User: What chemical problem does this site on inosine 5'-monophosphate dehydrogenase from Planctomycetaceae pose?

Model: It mixes exposed hydrophobic side chains with charged loops, so a binder must cover greasy surface while accommodating nearby charges. All structures and outcomes here are computed, not measured, with each mutation's effect inferred from how a predicted interface is rated.

User: The target sequence is: MDKPILAKDIMVTKLITLTPEMDVLDAIGMLLNHRISGAPVLDADYRILGVFSEKCCMDVLIKASYEQLPSSQIFPFMDTQARCISEDTDMLTIAQIFLSTPTRRLPVVSEDRTLLGQISRRDLLQAGNKSLQFRTNIPQEKNLLYLSGIMNREESPIS

The starting design, a 92-residue minibinder, is: SDDEEVERLRQKFDDRFEEFADAKIAYEYQLENPGAPGAPPDIPVPPPPPGSDLQQYYFEQFDRARIRALDAKREHKAALKRRAARRAAAAQ

Modelled complex:
Amino acid sequence: MDKPILAKDIMVTKLITLTPEMDVLDAIGMLLNHRISGAPVLDADYRILGVFSEKCCMDVLIKASYEQLPSSQIFPFMDTQARCISEDTDMLTIAQIFLSTPTRRLPVVSEDRTLLGQISRRDLLQAGNKSLQFRTNIPQEKNLLYLSGIMNREESPIS
Amino acid sequence: SDDEEVERLRQKFDDRFEEFADAKIAYEYQLENPGAPGAPPDIPVPPPPPGSDLQQYYFEQFDRARIRALDAKREHKAALKRRAARRAAAAQ
Repeated sequence: MDKPILAKDIMVTKLITLTPEMDVLDAIGMLLNHRISGAPVLDADYRILGVFSEKCCMDVLIKASYEQLPSSQIFPFMDTQARCISEDTDMLTIAQIFLSTPTRRLPVVSEDRTLLGQISRRDLLQAGNKSLQFRTNIPQEKNLLYLSGIMNREESPIS
Repeated sequence: SDDEEVERLRQKFDDRFEEFADAKIAYEYQLENPGAPGAPPDIPVPPPPPGSDLQQYYFEQFDRARIRALDAKREHKAALKRRAARRAAAAQ
């Protein structure tokens, strides 16, 4: 009997993370240099405060164009309502979240909101591809194309 | 004790961060809904005085809450550093 694949089985634990005091230009540079769509913002106890994403970067650029920046730090621009999941969230629930929202990465947190890891759409595709190959003996390239089509339909950028 | 002070300042920061998150929601709601008379009904932010420029009022609440949360974060971080230094000294 197959055990469900959980967030803790999929998540990446070596993460680029940010602090709320980080300069907005430095944070934008980190996202660009590491080619990531967003990064968790942490407090001193490694608890998640929010996510600083490419969407947040667009907000910074728009507000800078209208001279409406409240700070040079990322704190006021970060998404404080970003969805987080527990390490016990199953893969199908994670897939539903990615299909129903524009989010590209999901932080995985403990009950006290300590950051445990993060799951990207690509991480989910890799886990799903392995599961499909096990059950159906489908070539890996075909699995990636099928799953990628589902994940990239509207708001996912091609990585 | 150091542990009690660290926990007190962590709770202070958590409280101030919640106030900041609420103030941010209220301010962004005003930007997205410029005719709305106030904050969303379930967001606990003080009502504006009569005759207020609503976008300016909610910006000021958001900016004040940001500063208060960052100050509390700094206090908590300093307490963590003091505790770590005292633990290192006691270990010698």

How do they meet?

Model: Two binder helices lie across target Leu49, Phe75, Pro76 and Met78, with target Glu21, Asp43, Asp45 and Arg47 alongside. Every mutation is in the binder, and each round is compared with the current lead, initially this design.

User: The first round makes Asp14→Val, Phe17→Leu and Leu70→Glu. Asp14 forms a salt bridge with target Arg47, Phe17 rests on target Leu49, Phe75 and Met78, and Leu70 also meets Phe75. What happens?

Model: The predicted effect is strongly negative, and no reliable pose emerges. Removing a charge pair, shrinking a hydrophobic side chain and placing a carboxylate beside a ring could each contribute.

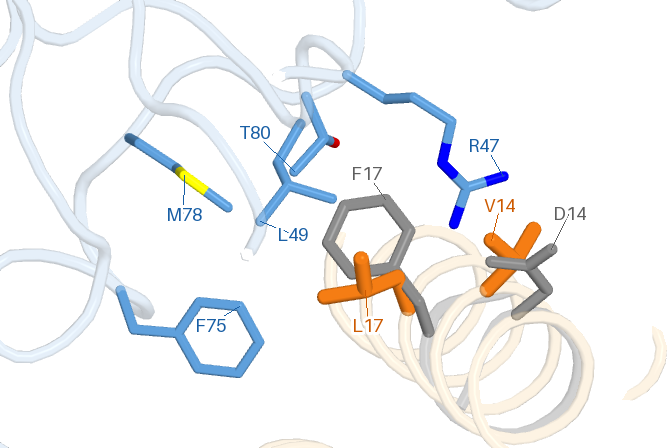
Phe17→Leu and Asp14→Val on the earlier pose near target Arg47, Leu49 and Phe75, with old side chains gray, new ones orange and target residues blue. Each close-up shows one of several predicted models, with close polar atoms joined by dashes; the text counts only contacts that most of the models share.

User: What about Phe13→Trp, Phe20→Glu and His76→Arg? Phe13 contacts target Leu49, Phe20 covers target Phe75 and Pro76, and His76 grazes target Ala44 and Asp45.

Model: These have a large negative predicted effect, leaving the binder's placement uncertain. Glutamate plausibly suits that nonpolar patch poorly, though its share cannot be separated.

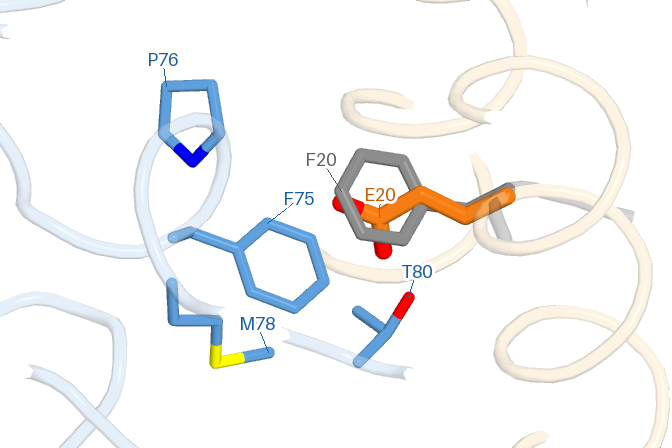
Phe20→Glu on the earlier pose, beside target Phe75 and Pro76.

User: Next come Arg10→Gln, Asp14→Tyr and Asp63→Tyr. Arg10 lies against target Arg47 despite their like charges, Asp14 pairs with that arginine, and Asp63 brushes target Pro70.

Model: The prediction is sharply negative, without a dependable pose. Losing the salt bridge may outweigh any relief from separating the arginines.

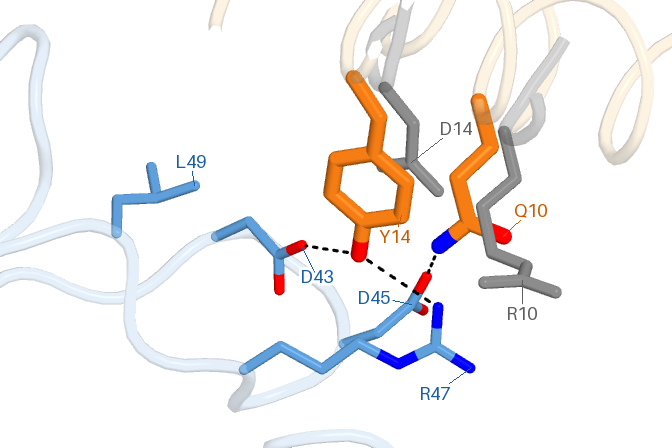
Asp14→Tyr and Arg10→Gln near target Asp43, Asp45 and Arg47.

User: And Lys24→Asp with Phe62→Arg? Lys24 skims target Pro76, Phe77, Met78 and Thr80, while Phe62 sits against target Pro70 and Pro76.

Model: Their predicted effect is heavily negative, and the model cannot place the binder confidently. Proline rings offer arginine no charge partner, and aspartate may be unwelcome near backbone carbonyls.

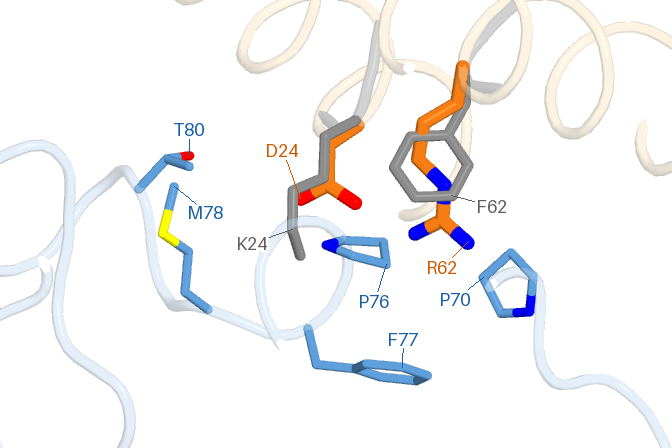
Lys24→Asp and Phe62→Arg on the earlier pose, near target Pro70, Pro76 and Met78.

User: How do Ala23→Leu and Lys73→His fare? Ala23 has no lasting target contact. Lys73 touches target Pro20 and makes a salt bridge with target Glu21.

Model: The predicted effect is strongly positive, and this becomes the current lead. His73 hydrogen-bonds to Glu21 and nestles against target Pro20 and Asp43, while binder Lys77 takes over the salt bridge. Binder Phe13 gains Asp43 and Leu70 gains Pro20, though Phe62 leaves target Pro70. A compact polar ring may fit this loop better, but Leu23, although clear of the target, could help by stabilizing its helix.

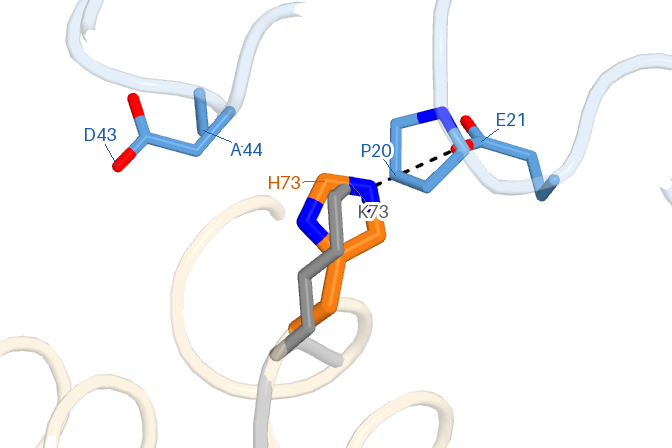
Lys73→His among target Pro20, Glu21, Asp43 and Ala44.

User: On that lead, what of Phe17→Tyr, Arg66→Leu and Leu70→Tyr? All three old residues touch target Phe75. Phe17 also meets target Leu49 and Met78, Arg66 target Ser71 and Pro76, and Leu70 target Pro20.

Model: The result is markedly negative in prediction, with no trustworthy pose. The snug pocket around Phe75 may not accept added hydroxyls or the loss of arginine's reach.

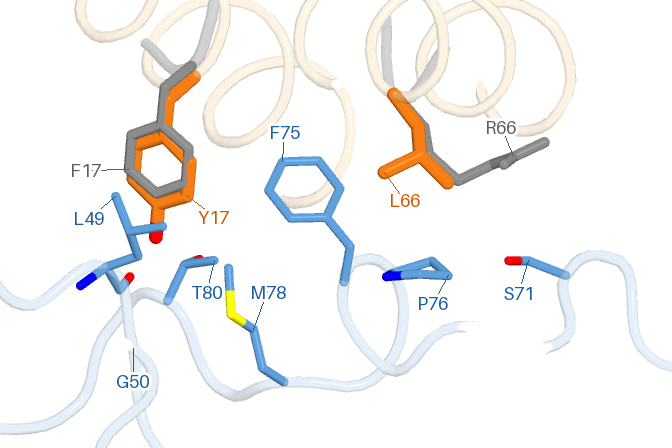
Phe17→Tyr and Arg66→Leu on the earlier pose, around target Leu49, Ser71 and Phe75.

User: Then Arg10→Asp and Leu70→Phe? Arg10 now pairs with target Asp45 beside Arg47, and Leu70 spans target Pro20 and Phe75.

Model: A large negative effect is predicted, and the pose is unresolved. Asp10 could repel Asp45, and phenylalanine may be too bulky for leucine's space.

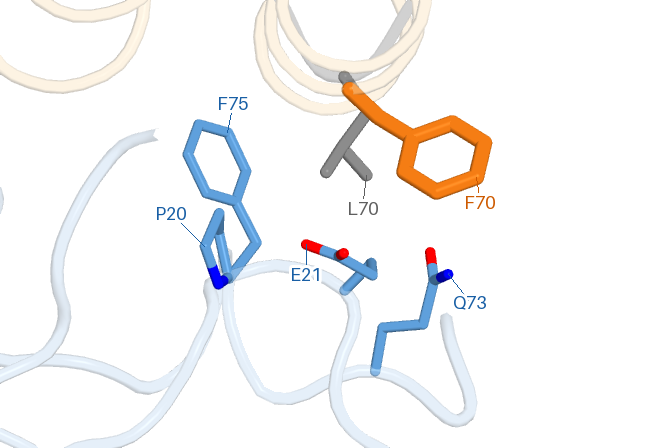
Leu70→Phe on the earlier pose, near target Pro20 and Phe75.

User: What about Gln30→Ile, Ile43→Val and Glu75→Gln? None of these binder residues touches the target consistently.

Model: The predicted effect is positive, so all three carry forward in the current lead. The replacements also stay off the target, so contacts do not explain the gain.

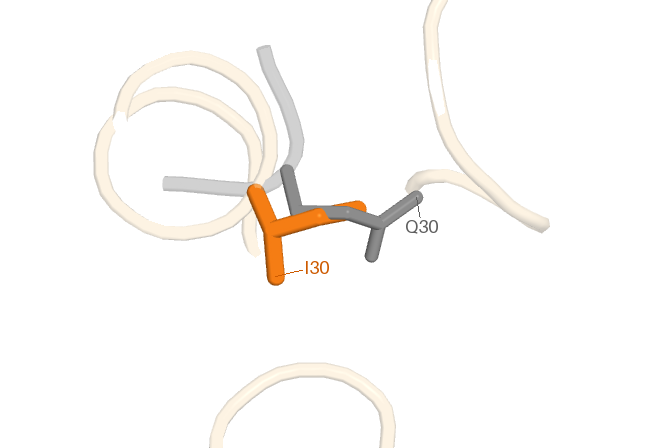
Gln30→Ile, with no target residue near enough to draw.

User: Now Asp14→Met and Ala21→Ser. Asp14 pairs with target Arg47 near Asp43, and Ala21 just reaches target Thr80.

Model: This is strongly negative in the model. The binder adopts a different pose, with Met14 on target Met58, Leu61 and Ile62, and Ser21 grazing target Glu54. The salt bridge may have helped fix the original placement.

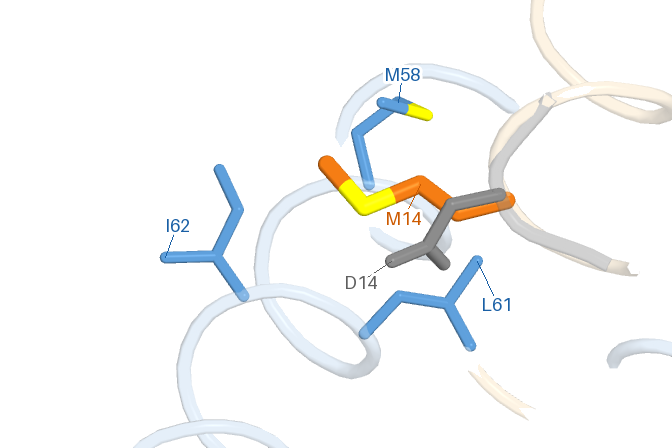
Asp14→Met by target Met58, Leu61 and Ile62, with the earlier binder overlaid on the variant's pose.

User: And Ile25→Val, Phe62→Trp and Leu70→Val? Ile25 contacts target Gln81, Phe62 target Pro76, and Leu70 target Pro20 and Phe75.

Model: Here the predicted effect is negative. Val25 and Trp62 keep their partners, but Val70 misses Pro20. Binder Ala21 gains target Thr80 as Phe17 loses it, Arg66 leaves Phe75, and Lys24 loses a backbone hydrogen bond to Pro76. The altered shapes probably loosen the fit.

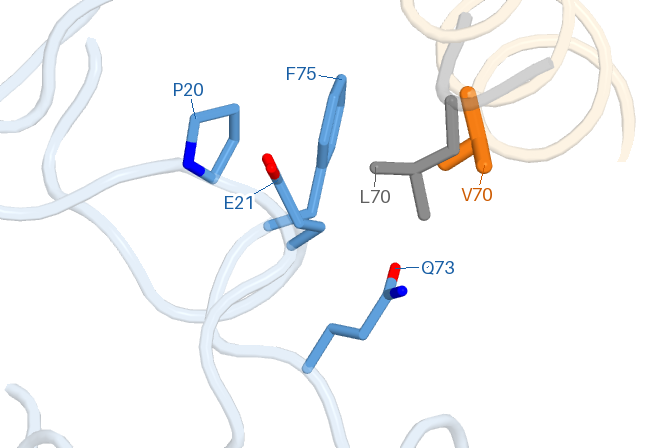
Leu70→Val near target Pro20 and Phe75.

User: What follows from Ala21→Leu and Phe62→Val? Ala21 lightly touches target Thr80, and Phe62 leans on target Pro76.

Model: The predicted effect is steeply negative. Leu21 settles on Thr80, displacing binder Phe17's contact there, while Val62 reaches nothing. Binder Phe20 and Lys24 also lose their holds on Pro76. Added contacts along the second helix apparently cannot compensate for uncovering that proline.

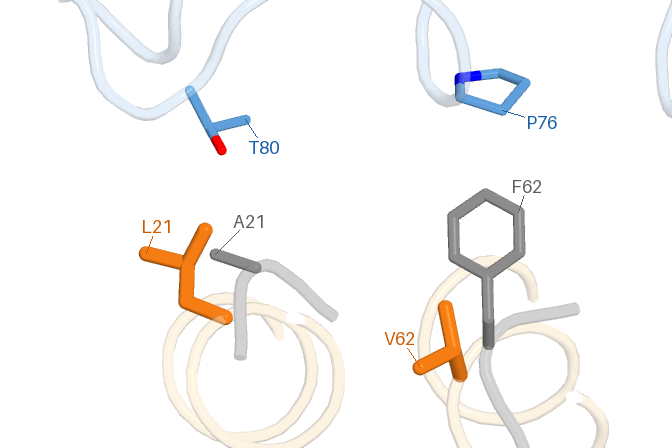
Ala21→Leu and Phe62→Val beside target Pro76 and Thr80.

User: Consider Lys24→Arg and Arg66→Lys. Lys24 hydrogen-bonds to the backbone of target Pro76 and Met78 and touches Thr80. Arg66 bonds to target Pro70's backbone and lies along Ser71, Phe75 and Pro76.

Model: The swap has a large negative predicted effect. The hydrogen bonds survive, but Arg24 loses Thr80, Lys66 loses Ser71, and binder Ile25 leaves target Gln81. Binder His76 gains packing against target Asp45. Since the charges are unchanged, shape seems to matter.

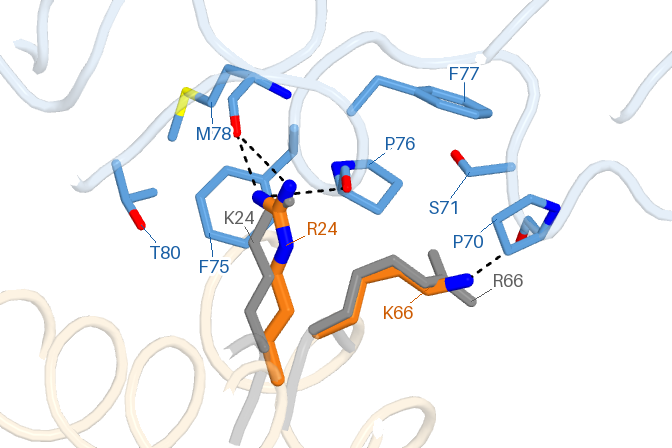
Arg66→Lys and Lys24→Arg near target Pro70, Ser71, Pro76 and Thr80.

User: What about Glu7→Arg, Asp22→Asn and Lys81→Glu, all at positions without regular target contact?

Model: The predicted effect is neutral, and the current lead stays. The new residues remain away from the target, which probably explains the tolerance. Binder Arg10 gains packing on target Asp45, while Lys24 drops its bond to target Pro76.

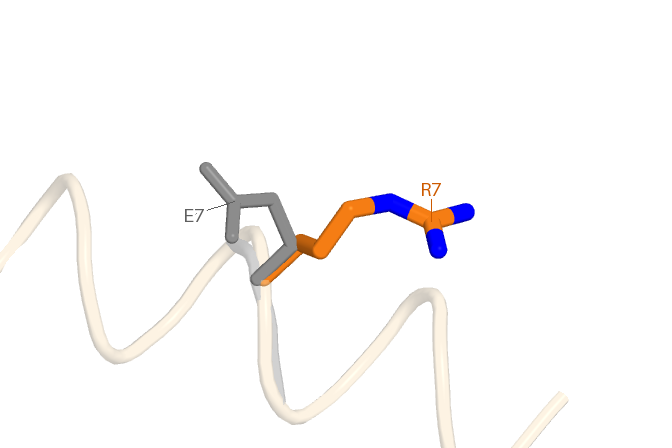
Glu7→Arg, with no target residue within drawing range.

User: And Arg64→Glu with His76→Leu? Arg64 is off the interface, and His76 hydrogen-bonds to target Asp45.

Model: The prediction is essentially unchanged, so neither is kept. Neither replacement engages the target, and binder Leu70 loses target Pro20. However, binder His73 gains target Ala44 and Leu80 gains Asp45, perhaps offsetting the missing bond.

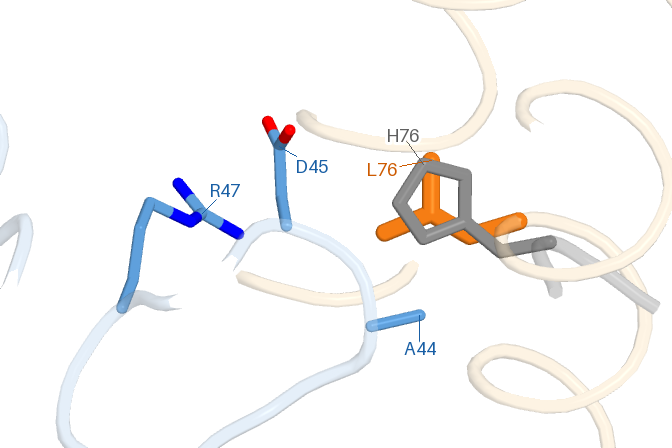
His76→Leu near target Ala44, Asp45 and Arg47.

User: Next are Phe20→Tyr, Pro47→Asn and His73→Asn. Phe20 covers target Phe75 and Pro76, and binder Pro47 sits in a loop without target contact. His73 meets target Pro20, Glu21 and Asp43.

Model: Together they are strongly negative in prediction. Tyr20 stays on Phe75 and bonds to its backbone but leaves Pro76. Asn73 trades its predecessor's partners for a bond to target Ala44's backbone, and Asn47 stays clear. The new hydrogen bonds seem a poor exchange for ring packing.

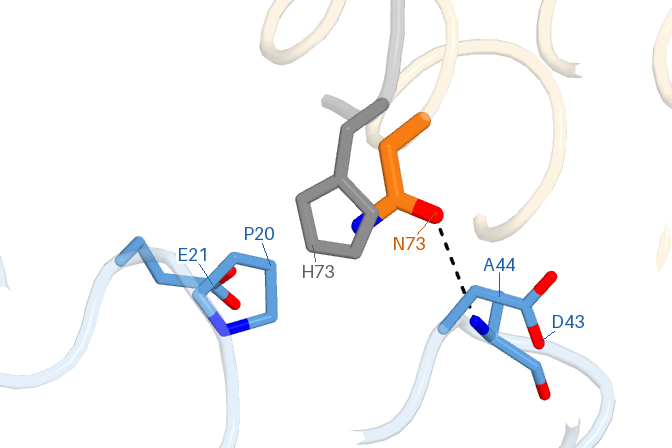
His73→Asn among target Pro20, Glu21, Asp43 and Ala44.

User: What about Asp14→Glu with Phe20→Tyr? Asp14 pairs with target Arg47, and Phe20 rests on target Phe75 and Pro76.

Model: The predicted effect is severely negative. The pose shifts: Glu14 meets target Leu61, while Tyr20 contacts target Leu32 and hydrogen-bonds to Glu54. Binder Arg10 loses target Asp45 and Arg47, and Lys24 its bond to Pro76. Either the longer acid or the hydroxyl could upset the alignment.

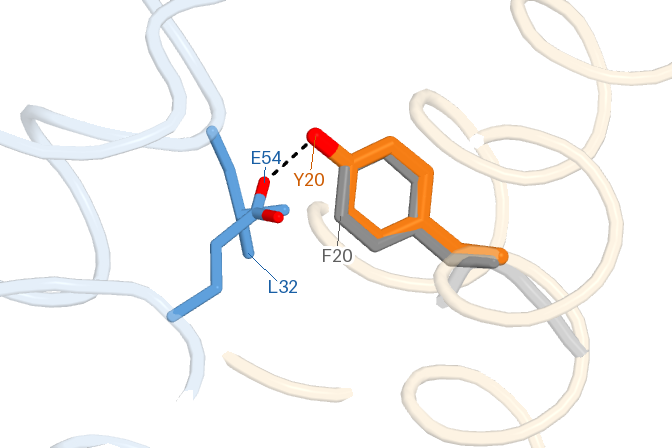
Phe20→Tyr by target Leu32 and Glu54, with the earlier binder overlaid on the variant's pose.

User: And Phe13→Leu with Phe20→Tyr? Phe13 touches target Asp43 and Leu49, and Phe20 target Phe75 and Pro76.

Model: This pair also has a large negative predicted effect. Leu13 keeps only Asp43, and Tyr20 again bonds to Phe75's backbone while leaving Pro76. Binder Lys24 and Phe62 lose their holds on Pro76, and Arg66 its bond to target Pro70, despite a new salt bridge from Asp14 to target Arg113. The hydroxyl may pull the ring out of position, though Tyr20 is never tried alone.

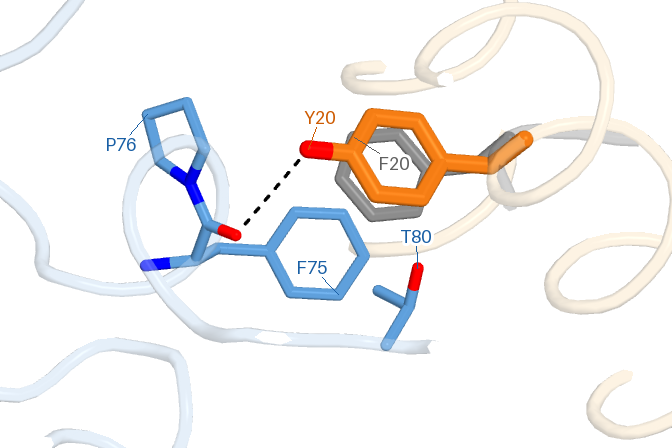
Phe20→Tyr beside target Phe75, Pro76 and Thr80.

User: Which design is best overall?

Model: The one carrying Ala23→Leu, Gln30→Ile, Ile43→Val, Lys73→His and Glu75→Gln. Its interface is confidently modelled, and the predicted effect relative to the start is strongly positive.

Its sequence is: SDDEEVERLRQKFDDRFEEFADLKIAYEYILENPGAPGAPPDVPVPPPPPGSDLQQYYFEQFDRARIRALDAHRQHKAALKRRAARRAAAAQ

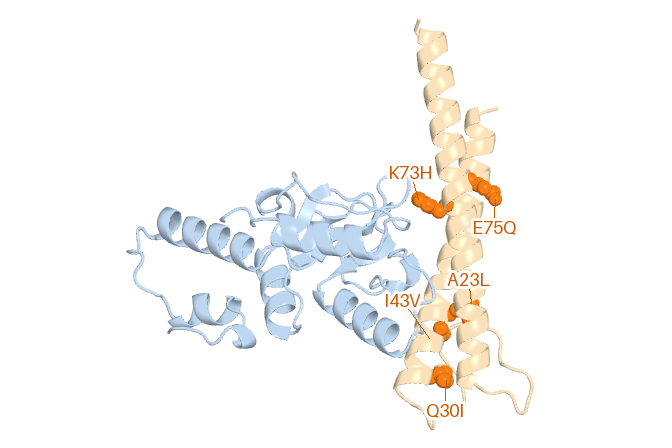
The whole final complex, with the target pale blue, the binder pale orange and side chains that differ from the start as orange spheres.

User: What does this target want from a binder?

Model: With the caveat that mutations come in groups, the predictions favor a closely fitted hydrophobic center: binder Phe13, Phe17, Phe20 and Phe62 over target Leu49, Phe75, Pro76 and Met78, with binder Leu70 spanning target Pro20 and Phe75.

Around it, they favor polar side chains of particular lengths. Binder Asp14 pairs with target Arg47 and Arg10 with target Asp45, while Lys24 and Arg66 reach the target's backbone. Binder His73 and Lys77 share target Glu21. Binder His76 and several positions off the interface appear more forgiving.

The predictions disfavor putting charges or hydroxyls in the center, shrinking its rings, resizing Leu70 or replacing Asp14. Even swaps that preserve charge, such as lysine for arginine, appear risky where the side chain also packs against the target.